Target, the RES domain-containing protein from Betaproteobacteria (possibly one domain of it): MILKPLQDIIAYRMHQPKWAVAPTSGAGAAKAGGRANRVGTPALYLALEVATAVAEYQQLSPLLPPGTLVSYRVTAAPVVDFTAGFRGDHWSPLWESFFCDWRRDWFNKRIEPPSWVLGDEVIAAGAKGILFSSTQAAGGTNLVLFVDQLDNTDRLEVIDPAGALPRDQASWGESPA
Starting binder, a minibinder of 72 residues: RDRILSVTVIATLPSGETIQVTINDDGKLKIDEPLGVRIHRITITEGFLEMEVEDENGEIYTAKVPKRKRRR

The site on the target combined an exposed strand, G67 to S71, with the helix residues V50, V54 and Q58 on one side and two loops, P62 to P66 and I159 to L165, nearby. Most of it was nonpolar, with D160 adding a negative charge and R73 a positive one. The starting binder laid its fourth strand along the target's strand: H40, I42 and I44 formed backbone hydrogen bonds with S71, L69 and G67. The binder's L29 and I31 rested against V54 and V50, and its I60 met P161. Every structure and every comparison of affinity described here was computed; none was measured in a laboratory. The starting binder served as the first reference.

The first design carried L29K/E46D. Predicted affinity was lower, and the reference stayed as it was. In the reference, L29 on strand 3 packed against the target's V54, while E46, in a loop, only grazed P66. The variant's modelled pose was too uncertain to show new contacts. A charged lysine probably suited the nonpolar surface at V54 less well than leucine, though the two substitutions were not separated.

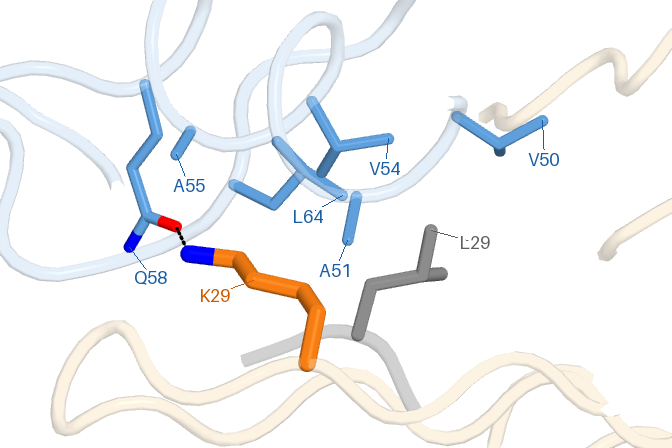
L29K in close-up, old side chain gray and new one orange, with target residues V50, V54, Q58 and L64 in blue. Here and below, any dashes link polar atoms that lie close in one sampled model; the description keeps to bonds found in a majority of the models.

The next design carried I42L/T43G. Predicted affinity was much lower, and neither substitution was kept. I42 had paired with L69 through its backbone and covered the same residue with its side chain; T43 had touched G67 and T68 lightly. No reliable contacts could be read for the variant. Glycine removed a side chain and may have loosened the strand, but the share of each substitution is unknown.

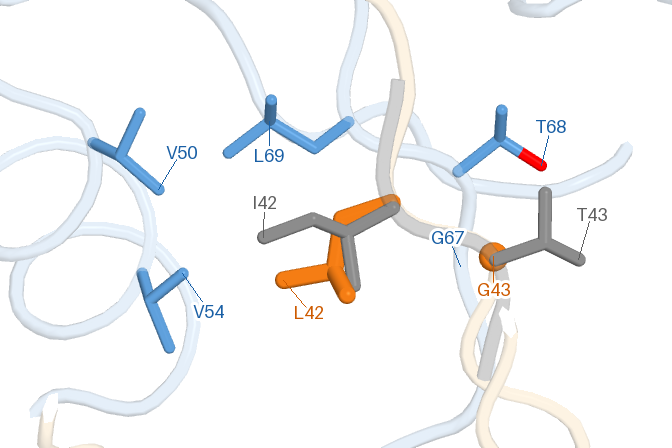
I42L and T43G in close-up, with target residues V50, V54, G67, T68 and L69.

T43K/I44L followed. Predicted affinity was lower, so the reference was retained. I44 had packed against M14 and L64 and paired with the backbone of G67, beside the light touch of T43 on G67 and T68. The variant's pose was not dependable enough to compare. Leucine is as nonpolar as isoleucine, so the added charge of K43 is the more obvious suspect, but the pair leaves this open.

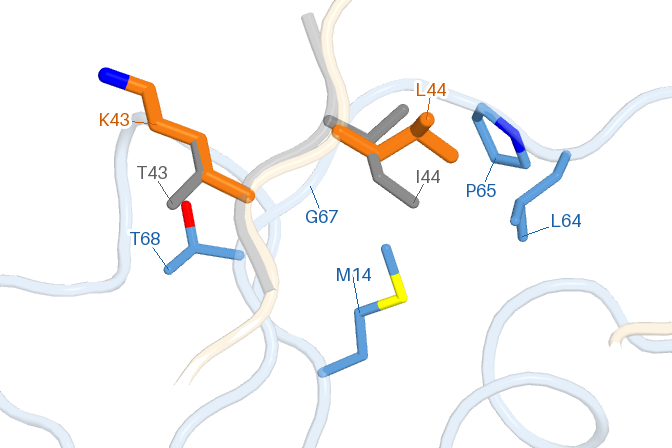
I44L and T43K in close-up, with target residues M14, L64, P65, G67 and T68.

I31R was made alone. Predicted affinity was much lower, and I31 remained. This strand 3 residue had packed against the target's V50, and the model of the variant gave no trustworthy replacement contact. Because nothing else changed, the loss belongs to this substitution. Arginine's charge was probably a poor match for a valine surface.

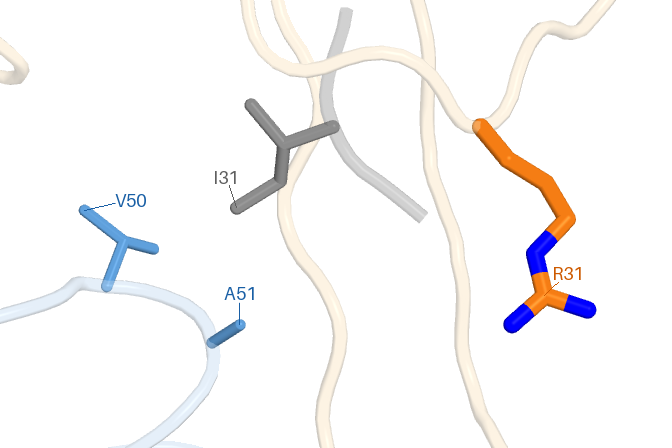
I31R in close-up, the variant laid onto the earlier design's pose, with target residues V50 and A51.

The following design joined L29P to R38K. Predicted affinity was lower, and both original residues stayed. L29 had covered V54; R38, on strand 4, had packed against I10 while lying near R73, a residue of like charge. Contacts in the variant could not be read with confidence. Proline tends to disrupt strands, and lysine kept the positive charge near R73, so either change might have contributed.

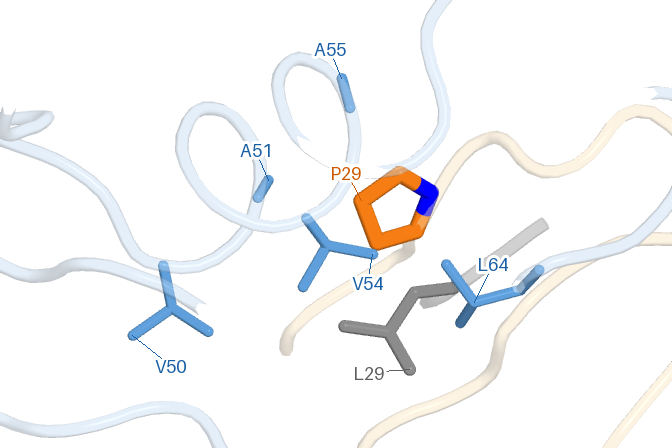
L29P in close-up, with target residues V50, V54, A55 and L64.

D26Y/E52H came next. Predicted affinity was lower, and the reference did not change. D26 sat in a loop and only brushed P62, whereas E52, on strand 5, lay close to the like-charged D160. Replacing E52 removed that negative charge, yet the design did not gain. The modelled pose was too unsettled to explain why.

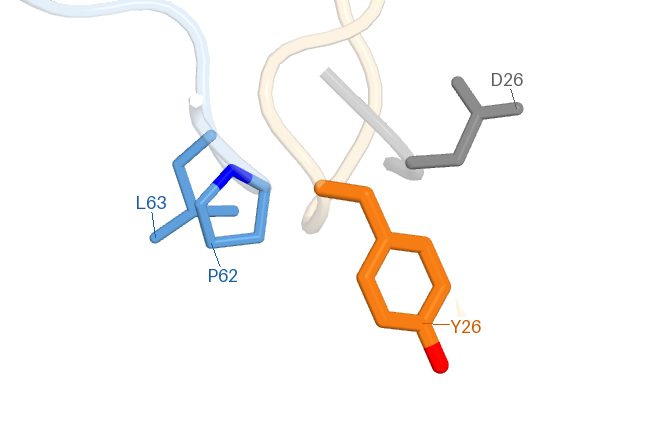
D26Y in close-up, with target residues P62 and L63.

E33V/R38Q was then tried. Predicted affinity was higher, and the design became the new reference, carrying V33 and Q38 forward. Position 33, in a loop, had no steady contact with the target before or after. At position 38, the packing on I10 shrank to a light touch, and the contact of R41 with A164 was also lost. A neutral glutamine removed the like charge near R73, which may have helped, but V33 could equally have contributed.

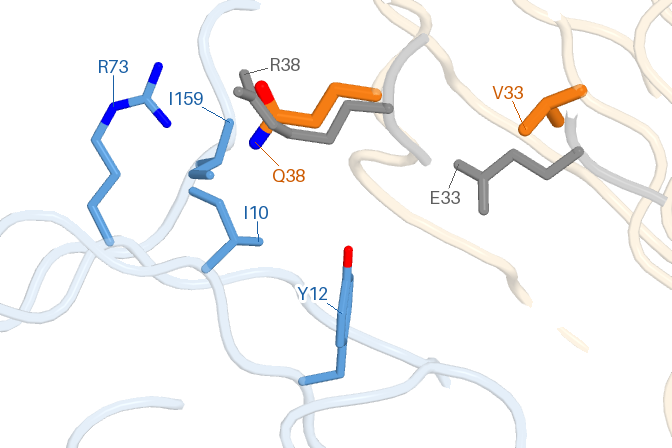
R38Q and E33V in close-up, with target residues I10, Y12, R73 and I159.

G27K/I44D was built on that reference. Predicted affinity was lower, and the pair was dropped. The backbone of G27, on strand 3, had bonded to Q58; K27 packed on Q58 instead. D44 kept the backbone pairing with G67 but lost the side-chain packing on M14 and L64. A charged aspartate was probably unwelcome beside those nonpolar residues, although K27 may share the blame.

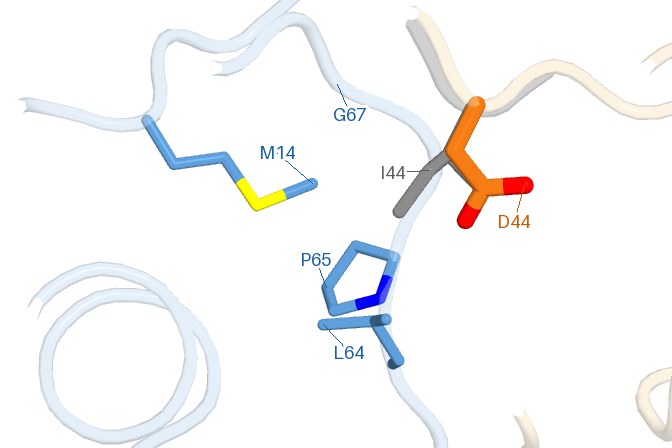
I44D in close-up, with target residues M14, L64, P65 and G67.

N24T/R41M came next. Predicted affinity was much higher, and both substitutions entered the reference. Residue 24, on strand 2, had no steady contact in either version. On strand 4, R41 had packed on T68, while M41 reached T68, A164 and L165. Elsewhere, T43 gained a hydrogen bond to T68, and E52 packed on D160 and bonded through its side chain to the backbone of A162; a backbone bond from I39 to S71 was lost. Methionine's uncharged, nonpolar side chain plausibly suited A164 and L165 better than arginine, but the effect of T24 was not isolated.

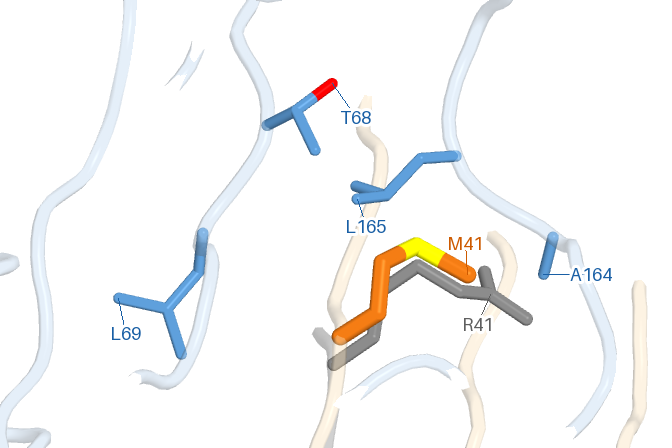
R41M in close-up, with target residues T68, L69, A164 and L165.

R3E/E54T was made on the updated reference. Predicted affinity was much lower, and R3 and E54 were retained. Neither the loop residue 3 nor the strand 5 residue 54 held a steady contact before or after. The one recorded loss was elsewhere, in the backbone pairing between G27 and the target's L64. How these distant changes led to it is not clear from the contacts.

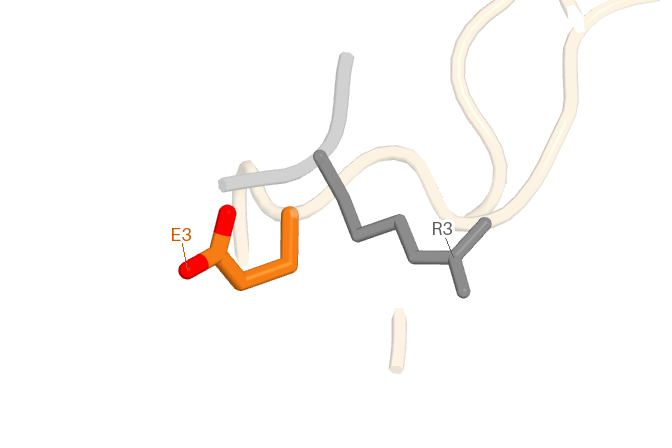
R3E in close-up, with no target residue near enough to be drawn.

D25E/F48Y was next. Predicted affinity was essentially unchanged, and the reference was left alone. The loop residue 25 made no steady contact in either form. On strand 5, F48 had none, while Y48 packed on S175. That extra contact brought no overall predicted gain, perhaps because it lay outside the main nonpolar surface.

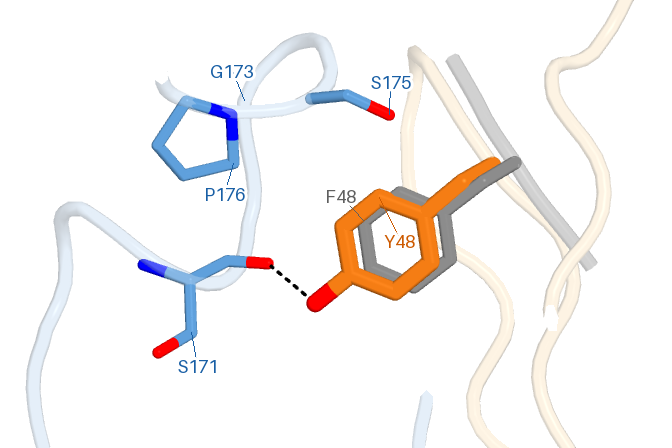
F48Y in close-up, with target residues S171, G173, S175 and P176.

I39L/I42G altered two strand 4 residues. Predicted affinity was much lower, and both isoleucines stayed. I39 had lightly touched Y12, L69 and S71; I42 had packed on L69 and paired with its backbone. The new contacts could not be modelled reliably. Glycine's lack of a side chain left nothing to cover L69, a likely cost, though I39L was changed at the same time.

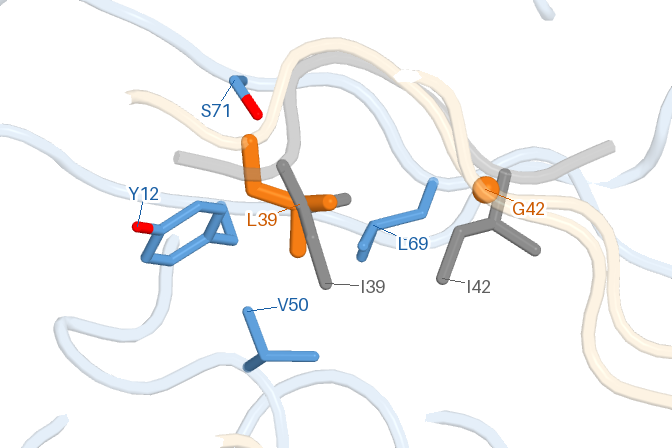
I39L and I42G in close-up, with target residues Y12, V50, L69 and S71.

R3E/T18E placed two acidic residues away from the interface. Predicted affinity was much lower, and neither was carried forward. Positions 3 and 18 had no steady target contact before or after. I23 gained packing on L64 and I39 regained a backbone bond to S71, while G27 lost its backbone pairing with L64. These mixed changes do not account for the size of the drop.

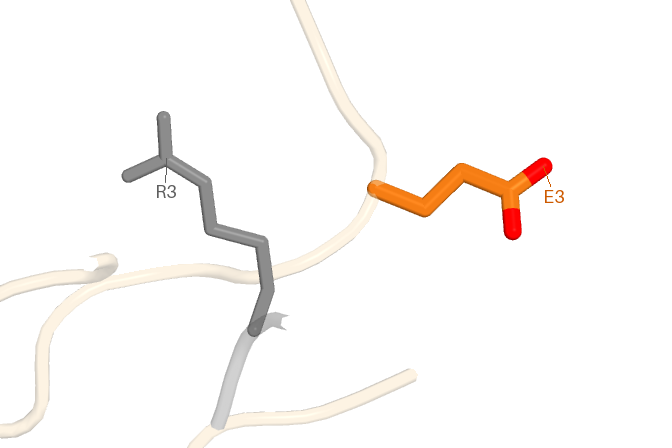
R3E in close-up, the old binder laid onto the new pose, with no target residue near enough to be drawn.

I31Q/E52F changed two contact residues. Predicted affinity was much lower, and the reference kept I31 and E52. Q31 only skimmed V50, where I31 had packed. F52 still packed on A162 and A164 but lost E52's contact with D160 and its side-chain bond to the backbone of A162. The whole pose shifted: L29 and I44 lost packing on L64, while D25, D26 and Q38 gained hydrogen bonds. Polar glutamine was probably a weaker partner for V50, but the two effects cannot be separated.

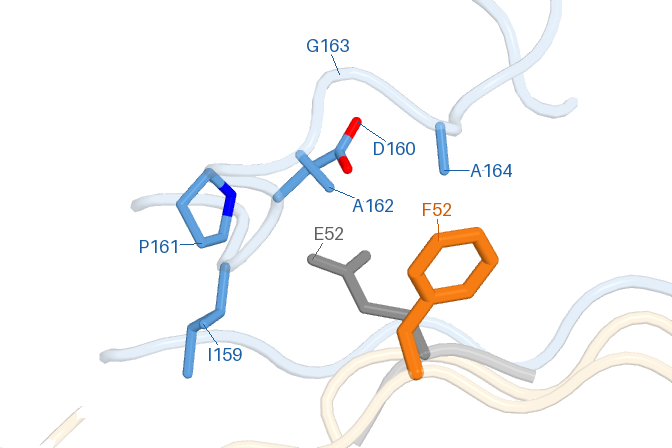
E52F in close-up, with target residues I159, D160, A162 and A164.

I44A was made alone. Predicted affinity was higher, and A44 joined the reference. I44 had packed on M14 and L64; A44 gave up that packing and kept the backbone pairing with G67. The lost contacts do not explain the gain. One possibility is that the smaller side chain sat more comfortably there.

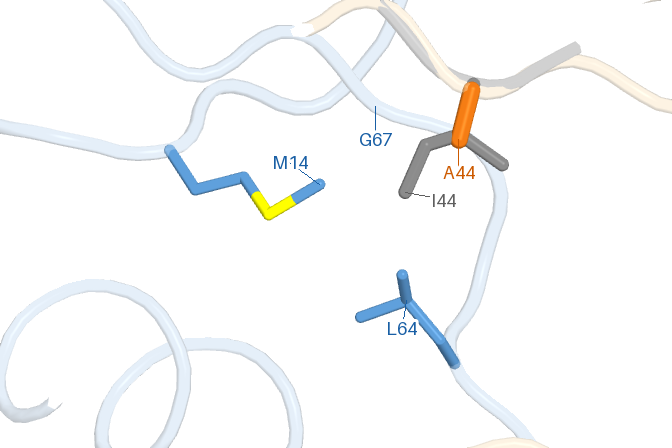
I44A in close-up, with target residues M14, L64 and G67.

I42R was also a single substitution. Predicted affinity was much lower, and I42 was retained. The isoleucine had packed on L69 and paired with its backbone, and no dependable pose emerged for the arginine version. A long, charged side chain was probably a poor substitute at this nonpolar contact.

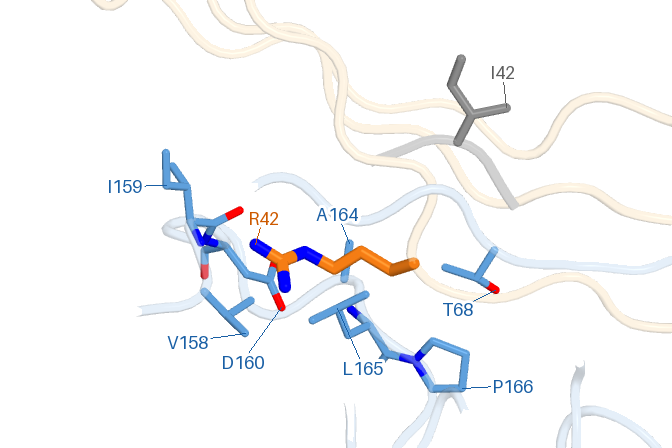
I42R in close-up, the variant laid onto the earlier design's pose, with target residues T68, I159, D160, A164 and L165.

The best design overall was therefore the one carrying N24T, E33V, R38Q, R41M and I44A, with predicted affinity much higher than that of the starting binder.

Best binder: RDRILSVTVIATLPSGETIQVTITDDGKLKIDVPLGVQIHMITATEGFLEMEVEDENGEIYTAKVPKRKRRR

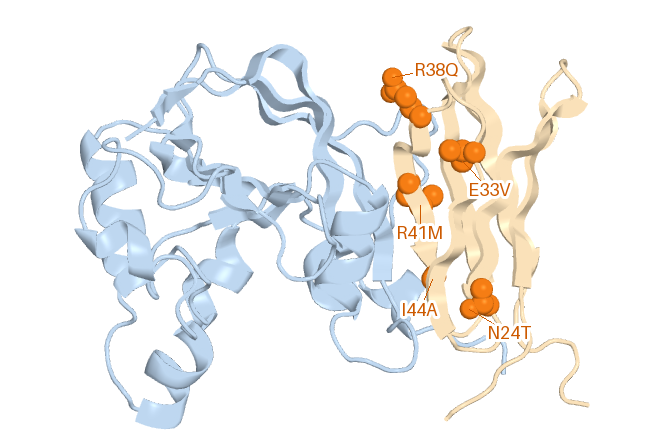
The whole final complex, target pale blue and binder pale orange, with the side chains that differ from the start as orange spheres.

The predictions favor a binder whose fourth strand pairs with the target's strand through H40, I42 and A44, opposite S71, L69 and G67. Position 42 needs a nonpolar side chain on L69: arginine alone was much worse, and the pairs containing leucine or glycine also lost. Position 31 calls for a nonpolar residue against V50, since arginine alone was much worse and glutamine fell in a pair. Leucine at 29, facing V54 and L64, looks worth keeping, though lysine and proline were tried only alongside other changes.

At position 44, small and nonpolar is favored: alanine won alone, while leucine and aspartate lost in pairs. Methionine at 41, near T68 and A164, and neutral glutamine at 38, near R73, came with gains, but each had a partner. Threonine at 43, which bonds to T68 and meets W172, and glutamate at 52, which bonds to the backbone of A162 despite the nearby D160, are sensible to retain; their replacements were never tested singly. G27, whose backbone bonds to Q58 and L64, merits the same caution.

The main things to avoid are charge against V50 or L69 and the assumption that residues without contacts are free to change. Both designs with R3E were much worse, for reasons the contacts do not reveal. Nor did more contact always mean a better prediction: Y48 added one without benefit, and A44 improved the design while giving some up.